# Shaping a nanobody interface against a bacterial DUF2288 protein

The target is a bacterial protein containing a DUF2288 domain. Its site combines a hydrophobic patch, formed by helices and strands, with neighbouring loops that offer acidic side chains and exposed backbone.

Target sequence: MPDLRAELIANLDESEWEWLIPHVKRDAVILVTPKLNLLDVGIAIAGDKISEVQQWIDQQLLAKPSTVQLGEWNANPNKRFSTLIIQPYVLIQEIPTTSE

The binder is a 125-residue nanobody, with this starting sequence: EVQLVESGGGVVQPGRSLRLSCAASGFLMIFRTMHWVRQAPGKGLEWIGNIVGFSSINYNPSLKSLVTISRDDSTNTLYLQMNSLRAEDTAIYYCARSDPGNYDDYGDIDSFQYWGKGTLVTVSS

The two are predicted to dock like this:
């Protein structure tokens, strides 16, 4: 698909946790490790790059949010995430907080 | 290359159960919406149901009590369990993949981009 990257860039956004809650309820959220580039992950999934995507799953670099994480994020609904929609999923990535 | 291969069809007696399989290659099913569709002799295509995302399964209401869809992510295989089979369940059964689009989230058979060749189920006494 010559336009795949351009299509995915249009779906790349930043959202508060509150916006993501309905997608969690439909079991559609994938958490992407900060070690990976969110757009590159989306391109690989949409482009059927089976070996790369499977490797990331096996290494838990892509995973469902844990119940502990969901509890923490529900307590802070203003927490922000980078988001990328790859139907039927919403890929999310934590935006690093610099609270040190 | 995306390929879908259905299996498990054959001749079964009315009242029996049958499980169909659809093995996929060239993509991971977990990241696509997968569908079962059937075509009885002399009839049009009938959507049976789909599996969306990790755990969302939707059925044609007229078939919901008769079928169960599941997916095994470790084998990249889609299943259709059919129970209490009747003569009218005789059909070619297809699995299909839909990709994301503006209008085609569920049930729109005309928009499905990849199809298997089908497996024939004949329910006969």
């Amino acid at each position: 698909m010559p336009d795949l990257r351009a299509e995915l860039i249009a779906n790349l956004d930043e959202s508060e946790w509150e916006w993501l809650i309905p997608h969690v309820k439909r079991d559609a959220v994938i958490l992407v490790t900060p070690k990976l580039n969110l757009l590159d992950v989306g391109i690989a999934i949409a482009g059927d790059k089976i070996s790369e995507v499977q490797q990331w799953i096996d290494q838990q670099l892509l995973a469902k949010p844990s119940t502990v994480q969901l509890g923490e994020w529900n307590a802070n609904p203003n927490k922000r995430f980078s988001t990328l929609i790859i139907q039927p999923y919403v890929l999310i990535q934590e935006i690093p907080t610099t609270s040190e | 290359e995306v390929q879908l291969v259905e299996s498990g069809g054959g001749v079964v007696q009315p009242g029996r159960s049958l499980r169909l399989s659809c093995a996929a290659s060239g993509f991971l099913m977990i990241f696509r919406t997968m569908h079962w569709v059937r075509q009885a002799p002399g009839k049009g295509l009938e959507w049976i149901g789909n599996i969306v995302g990790f755990s969302s399964i939707n059925y044609n209401p007229s078939l919901k009590s008769l079928v169960t869809i599941s997916r095994d992510d470790s084998t990249n295989t889609l299943y259709l369990q059919m129970n209490s089979l009747r003569a009218e369940d005789t059909a070619i059964y297809y699995c299909a993949r839909s990709d994301p689009g503006n209008y085609d989230d569920y049930g729109d058979i005309d928009s499905f981009q990849y199809w298997g060749k089908g497996t024939l189920v004949t329910v006969s006494s």

Residues are numbered sequentially along each chain, without an antibody numbering scheme. All structures and effects on binding are computed predictions, not measurements.

At the start, the binder's CDR1 loop covers target Ile30, Ile45, Ile50, Val53 and Ile57. CDR2 lies against target Asp27 and Tyr89, CDR3 reaches target Gln87, and arginines from CDR1 and CDR3 meet target Asp48. Each candidate is made from the best design so far, called the parent, and compared with it.

## 1. G53I/D105L

Binder Gly53, in CDR2, hydrogen-bonds through its backbone to target Tyr89, while Asp105, in CDR3, has no lasting target contact. The binder carrying G53I/D105L is predicted to bind far worse than the parent. No reliable complex emerges. A branched side chain may not fit where glycine approaches the target, although the effects of the two swaps cannot be separated.

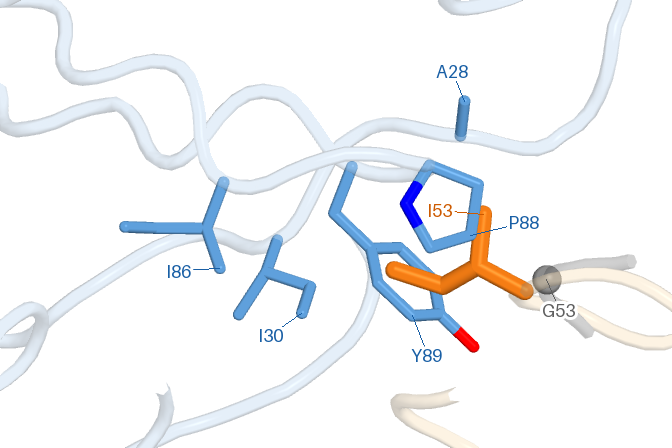
G53I overlaid on the parent's pose, with the old residue in gray, the new side chain in orange and target residues, including Ile86, Pro88 and Tyr89, in blue. Throughout, dashed lines are the polar contacts of just the one model drawn; the description keeps to bonds found in a majority of the models.

## 2. R97S

In CDR3, binder Arg97 forms a salt bridge with target Asp48. Once R97S is introduced, the nanobody becomes a much weaker binder in the prediction. Its placement on the target is uncertain. Serine is short and neutral, so loss of the charge pair is the likely cause.

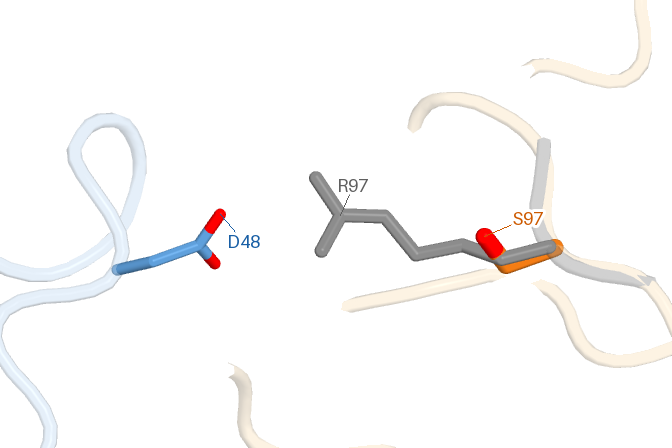
R97S overlaid on the parent's pose beside target Asp48.

## 3. L28Y

Binder Leu28, in CDR1, rests against Ile50, Val53 and Gln54 on a target helix. The L28Y variant performs far worse than the parent in modelled binding. There is no dependable pose to inspect, but a long, rigid ring plausibly fits this helical surface less well than leucine does.

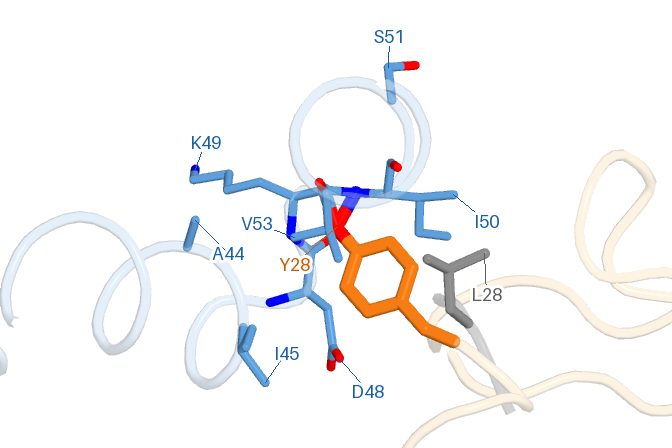
L28Y with target Ile45, Asp48, Ile50 and Val53.

## 4. R32S

Binder Arg32, in CDR1, pairs with target Asp48 and hydrogen-bonds to the backbone of target Ile45 and Ala46. The prediction for R32S is severely impaired binding, so the starting design remains the parent. The variant finds no convincing position, probably because serine supplies neither the charge nor the reach of arginine.

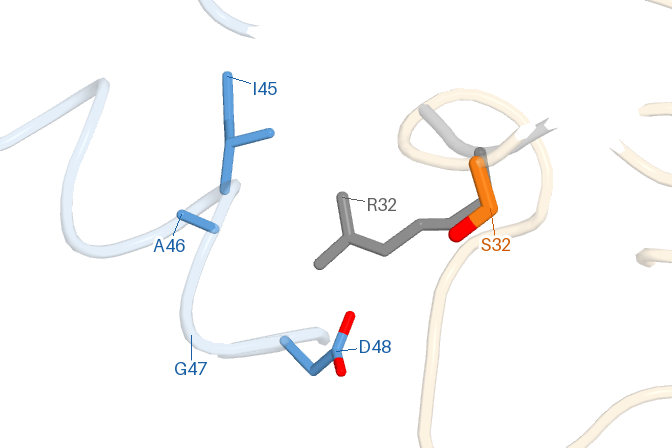
R32S superimposed on the parent's pose near target Ile45, Ala46 and Asp48.

## 5. F54W

Binder Phe54, in CDR2, sits among target Asp27, Ile30, Lys64 and Tyr89, with a backbone hydrogen bond to that tyrosine. With F54W, the predicted association improves, and this candidate becomes the parent.

Trp54 keeps these contacts, reaches target Ala63 and hydrogen-bonds to the backbone of target Val29. The backbones of binder Trp54 and Ser55 also gain bonds to target Asp27. The indole probably helps both by filling more space and by offering an NH donor, which phenylalanine's ring lacks.

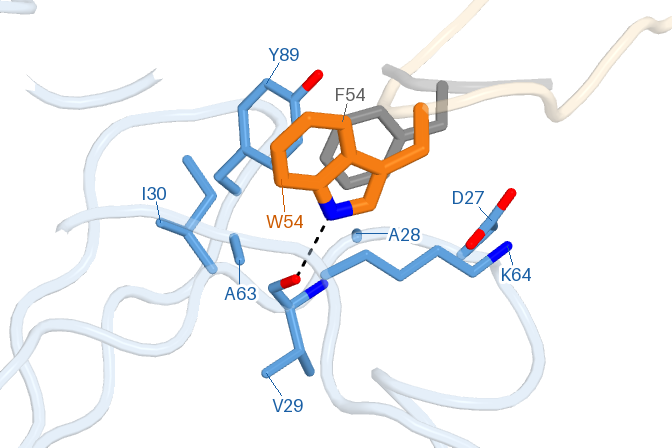
F54W among target Asp27, Val29, Ile30, Ala63, Lys64 and Tyr89.

## 6. F31H/S55P

Binder Phe31, in CDR1, contacts target Ile30, Ile45, Val53, Ile57 and Tyr89, while Ser55, in CDR2, hydrogen-bonds to target Asp27. The binder carrying F31H/S55P falls far short of the parent in predicted binding. It cannot be placed reliably, and either swap could be responsible. Histidine brings polarity into a hydrophobic patch, and proline removes serine's hydroxyl and backbone NH.

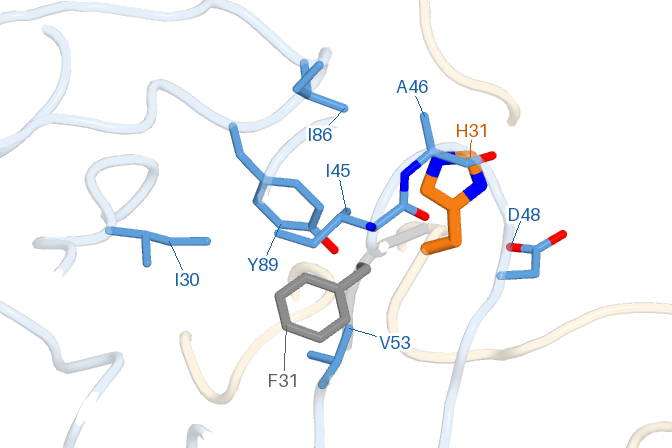
F31H with target Ile30, Ile45, Val53 and Tyr89.

## 7. W54L

Binder Trp54 fills the space bounded by target Asp27, Ile30, Ala63, Lys64 and Tyr89 and bonds to the backbone of target Val29. Once W54L is introduced, the expected binding is much weaker. No trustworthy pose results. Leucine is smaller and has no side-chain donor, which suggests that this position needs a broad aromatic surface as well as hydrophobicity.

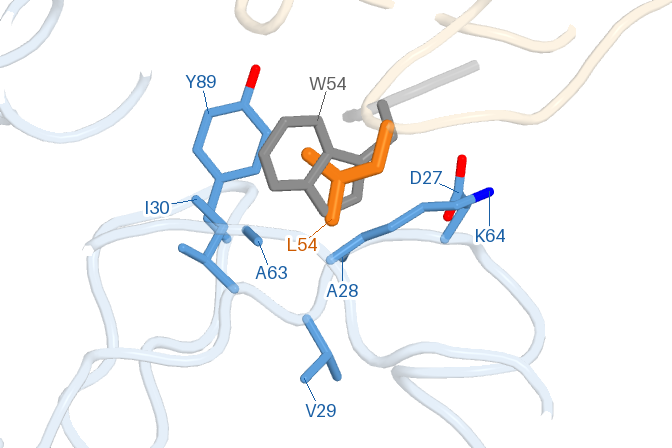
W54L among target Asp27, Val29, Ala63, Lys64 and Tyr89.

## 8. R32S

In the Trp54 parent, binder Arg32 still pairs with target Asp48 and bonds to the backbone of target Ala46. Against the target, the R32S variant is predicted to perform far worse than this parent. The complex is again poorly defined, so the added CDR2 contacts apparently cannot make up for the missing arginine.

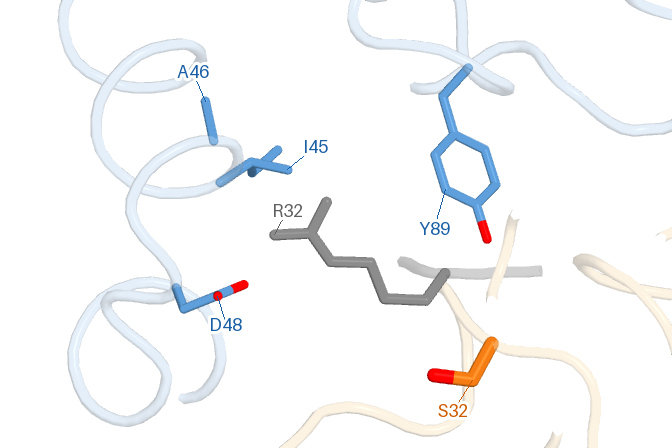
R32S with target Ile45, Ala46, Asp48 and Tyr89.

## 9. G53R

This swap puts a long, charged side chain on binder Gly53, whose backbone bonds to target Tyr89. The computed result for G53R is greatly impaired binding. No clear bound arrangement appears, and this time position 53 alone is responsible. There may be too little room for a side chain, or the loop may need a conformation that glycine adopts most easily.

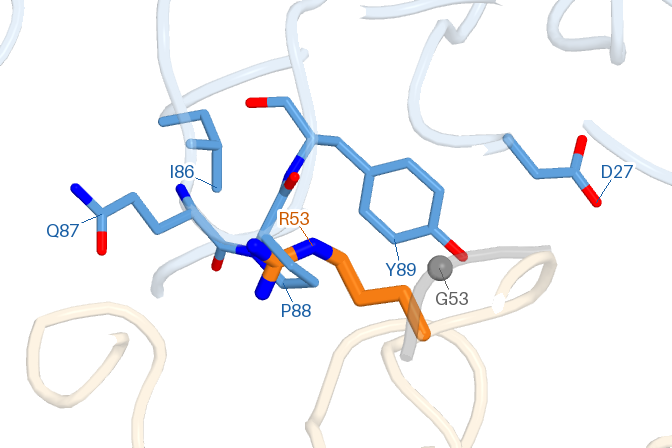
G53R overlaid on the parent's pose near target Asp27, Pro88 and Tyr89.

## 10. L28Y

In the current parent, binder Leu28 touches target Ile50 and Val53. With L28Y, the modelled association deteriorates, and leucine stays. Tyr28 keeps those neighbours, adds target Gln54 and Ile57, and hydrogen-bonds to the glutamine. These contacts do not explain the loss. Accommodating the larger ring may cost more than its new interactions return.

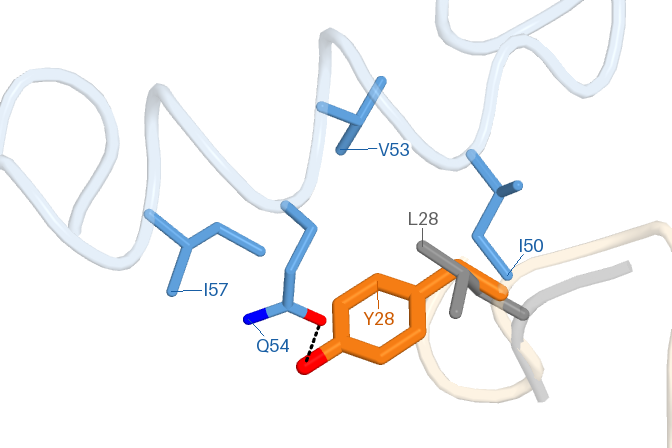
L28Y beside target Ile50, Val53, Gln54 and Ile57.

## 11. F31L

The ring of binder Phe31 spans target Ile30, Ile45, Val53, Ile57 and Tyr89. The binder carrying F31L outperforms the parent in predicted binding, and the swap is carried forward with F54W.

Leu31 touches only target Ile45 and Val53, while binder Leu28 regains contact with target Gln54. A smaller side chain that is still nonpolar may let CDR1 settle more comfortably against the helices. Touching more residues does not necessarily mean fitting better.

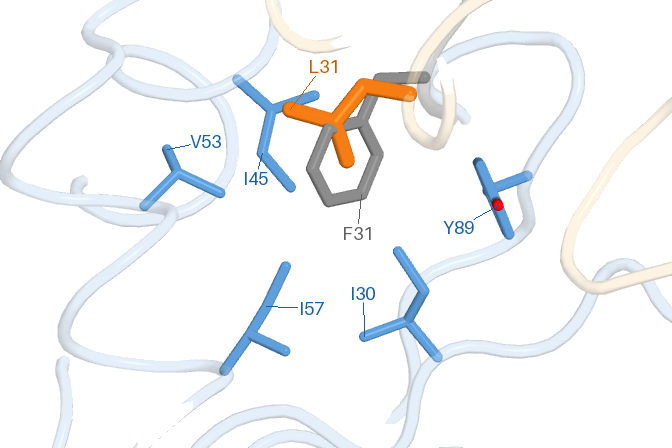
F31L among target Ile30, Ile45, Val53, Ile57 and Tyr89.

## 12. G53P

Binder Gly53 retains its backbone bond to target Tyr89 in the new parent. Once G53P is introduced, the nanobody is expected to bind far more weakly. Its pose is unresolved. Proline adds bulk, restricts the backbone and removes its NH. Together with the isoleucine and arginine variants, this suggests a need for glycine's small size or flexibility.

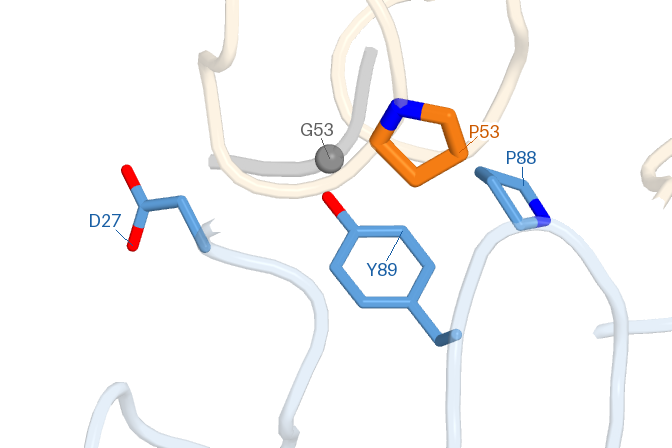
G53P superimposed on the parent's pose near target Asp27, Pro88 and Tyr89.

## 13. L28D/D105G

Binder Leu28 lies on target Ile50, Val53 and Gln54, whereas binder Asp105 has no consistent partner. The L28D/D105G variant performs far worse than the parent in computed binding. No credible complex forms. A carboxylate on a largely nonpolar surface is the likelier cause, but extra CDR3 flexibility from glycine cannot be excluded.

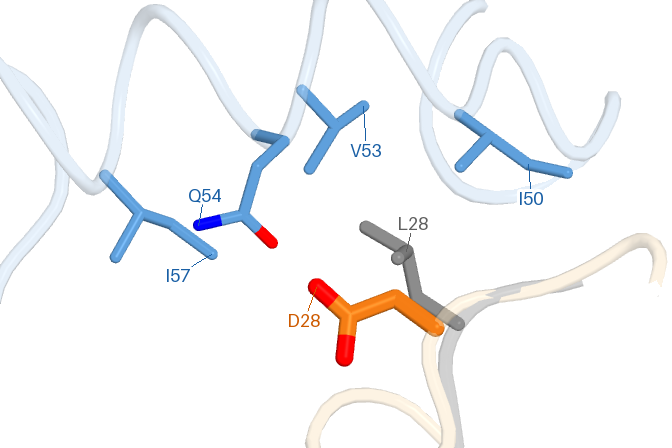
L28D beside target Ile50, Val53, Gln54 and Ile57.

## 14. S56N/G101L

Binder Ser56, in CDR2, only grazes target Arg26 and Asp27, and Gly101, in CDR3, makes no persistent contact. The prediction for S56N/G101L is improved binding, and both swaps enter the parent.

Asn56 lies against target Arg26 and hydrogen-bonds to its backbone. Leu101 brushes target Leu4, Glu7, Leu8, Ala46 and Ile86. Nearby, binder Pro100 gains a backbone-to-backbone bond with target Gln87, and binder Tyr103 meets target Ile85 and bonds to its backbone. Asparagine may extend CDR2's reach while leucine steadies CDR3, but neither swap can be credited separately.

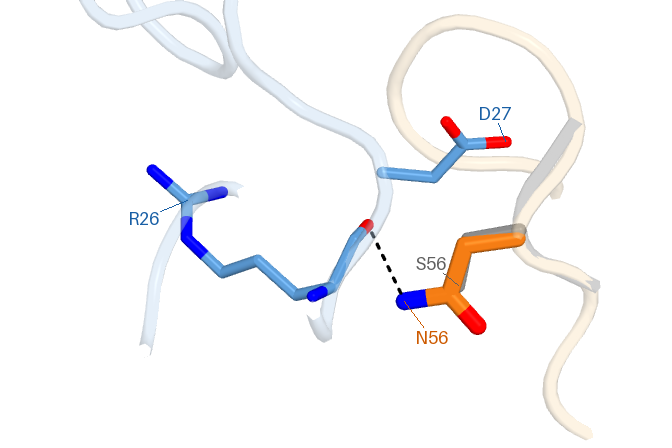
S56N beside target Arg26 and Asp27.

## 15. F27H/L28V

In CDR1, Phe27 leans on target Asp48, and binder Leu28 covers target Ile50, Val53 and Gln54. With F27H/L28V, the predicted association weakens. His27 still touches the aspartate, but Val28 misses target Gln54. Binder Leu31 and Leu101 gain contacts, while binder Asn56 loses its packing against target Arg26. Valine may be too short for the helix surface, although histidine could also contribute.

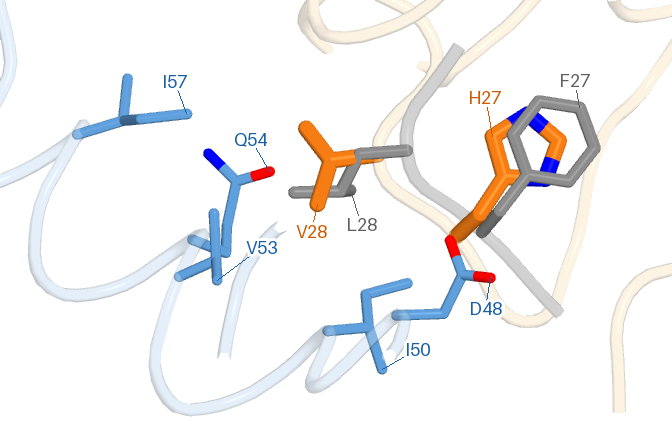
F27H/L28V with target Asp48, Ile50, Val53 and Gln54.

## 16. Y106I

Binder Tyr106, in CDR3, rests on target Gln87 and Pro88. The binder carrying Y106I roughly matches the parent in predicted binding, and the parent is retained. Ile106 has no stable target contact, while binder Tyr103 picks up target Asn11. Either the ring at position 106 contributes little, or the new contact offsets its loss.

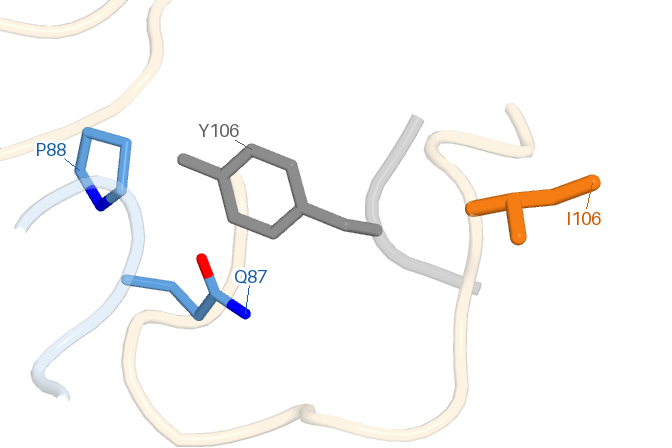
Y106I near target Gln87 and Pro88.

## 17. R32F/N102L

Binder Arg32 now engages target Asp48 and the backbone of target Ile45, while Asn102, in CDR3, skims target Gln87. Once R32F/N102L is introduced, modelled binding becomes much weaker.

Phe32 touches target Ile45 but makes neither the salt bridge nor the hydrogen bond. Leu102 stays marginal, and although binder Leu101 gains packing against target Ala46, binder Tyr103 loses target Ile85 and Gln87. Given the R32S results, losing arginine is probably the main cost, with a possible contribution from CDR3.

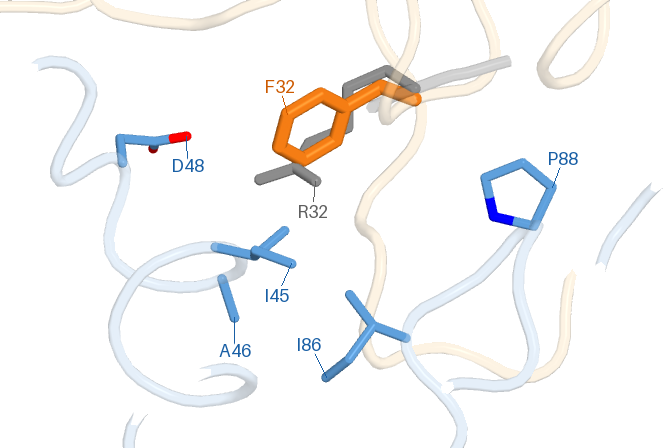
R32F with target Ile45, Ala46, Asp48 and Ile86.

## 18. F27K/P100Q

Binder Phe27 contacts target Asp48, and Pro100, in CDR3, shares a backbone hydrogen bond with target Gln87. The F27K/P100Q variant is predicted to perform far worse than the parent.

Lys27 forms a salt bridge with target Asp48, but Gln100 loses hold of the target. CDR1 contacts also shift: binder Leu28 trades target Gln54 for Asp48, binder Leu31 trades target Val53 for Ile30, and binder Ile30 loses its backbone bond to target Tyr89. The new charge pair may pull CDR1 out of place, or removing proline may loosen CDR3.

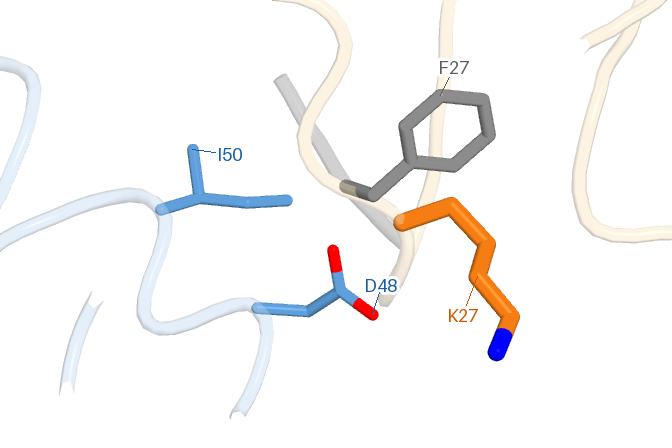
F27K beside target Asp48 and Ile50.

## 19. T33H

Binder Thr33, in CDR1, makes only glancing contact with target Pro88. The computed outcome for T33H is severely impaired binding, and the parent stands. His33 presses against that proline, while binder Tyr106 loses contact with it. Since Y106I gives up the same contact without evident cost, crowding by the histidine ring is a more plausible explanation than this loss alone.

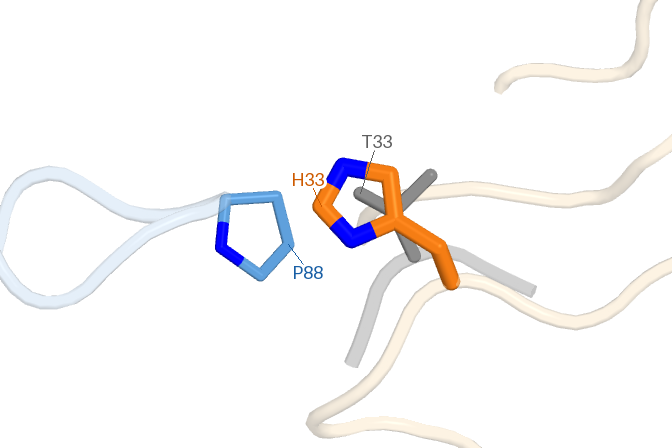
T33H beside target Pro88.

## The best design and what the target favors

The best design is candidate 14, which carries F31L/F54W/S56N/G101L. It is predicted to bind far better than the start, and its interface is modelled with confidence.

Final sequence: EVQLVESGGGVVQPGRSLRLSCAASGFLMILRTMHWVRQAPGKGLEWIGNIVGWSNINYNPSLKSLVTISRDDSTNTLYLQMNSLRAEDTAIYYCARSDPLNYDDYGDIDSFQYWGKGTLVTVSS

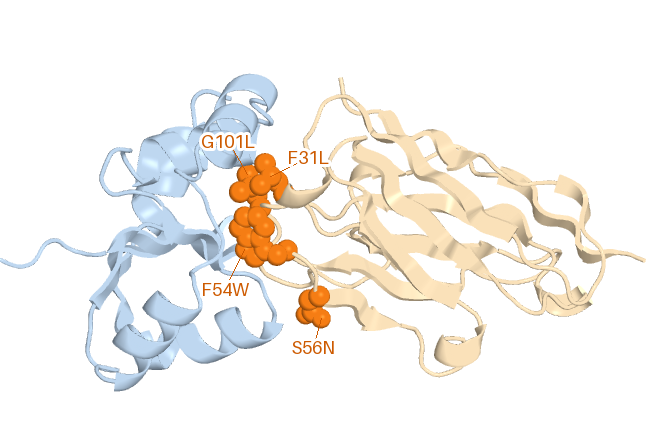
The whole final complex, with the target in pale blue, the binder in pale orange and the side chains that differ from the start as orange spheres.

The predictions favor arginines at binder positions 32 and 97, both paired with target Asp48. Beside them, the target's hydrophobic helical surface is best served, among the residues tried, by leucines at binder positions 28 and 31. In CDR2, the preferred arrangement is Gly53 close to target Tyr89, followed by Trp54, which combines broad packing with a hydrogen bond to the target backbone.

Support for other binder positions comes from paired swaps and is less certain. Asn56 and Leu101 are favored together, and Phe27, Ser55 and Pro100 are sensible to retain. Position 106 tolerates isoleucine in place of tyrosine.

The predictions argue against removing either arginine, replacing Gly53, shrinking Trp54 or putting a bulky ring at binder position 28 or 33. Polar or charged groups facing the hydrophobic patch also appear unfavorable. Overall, they favor side chains that fit the available space and preserve the surrounding backbone hydrogen bonds over those that simply add contacts.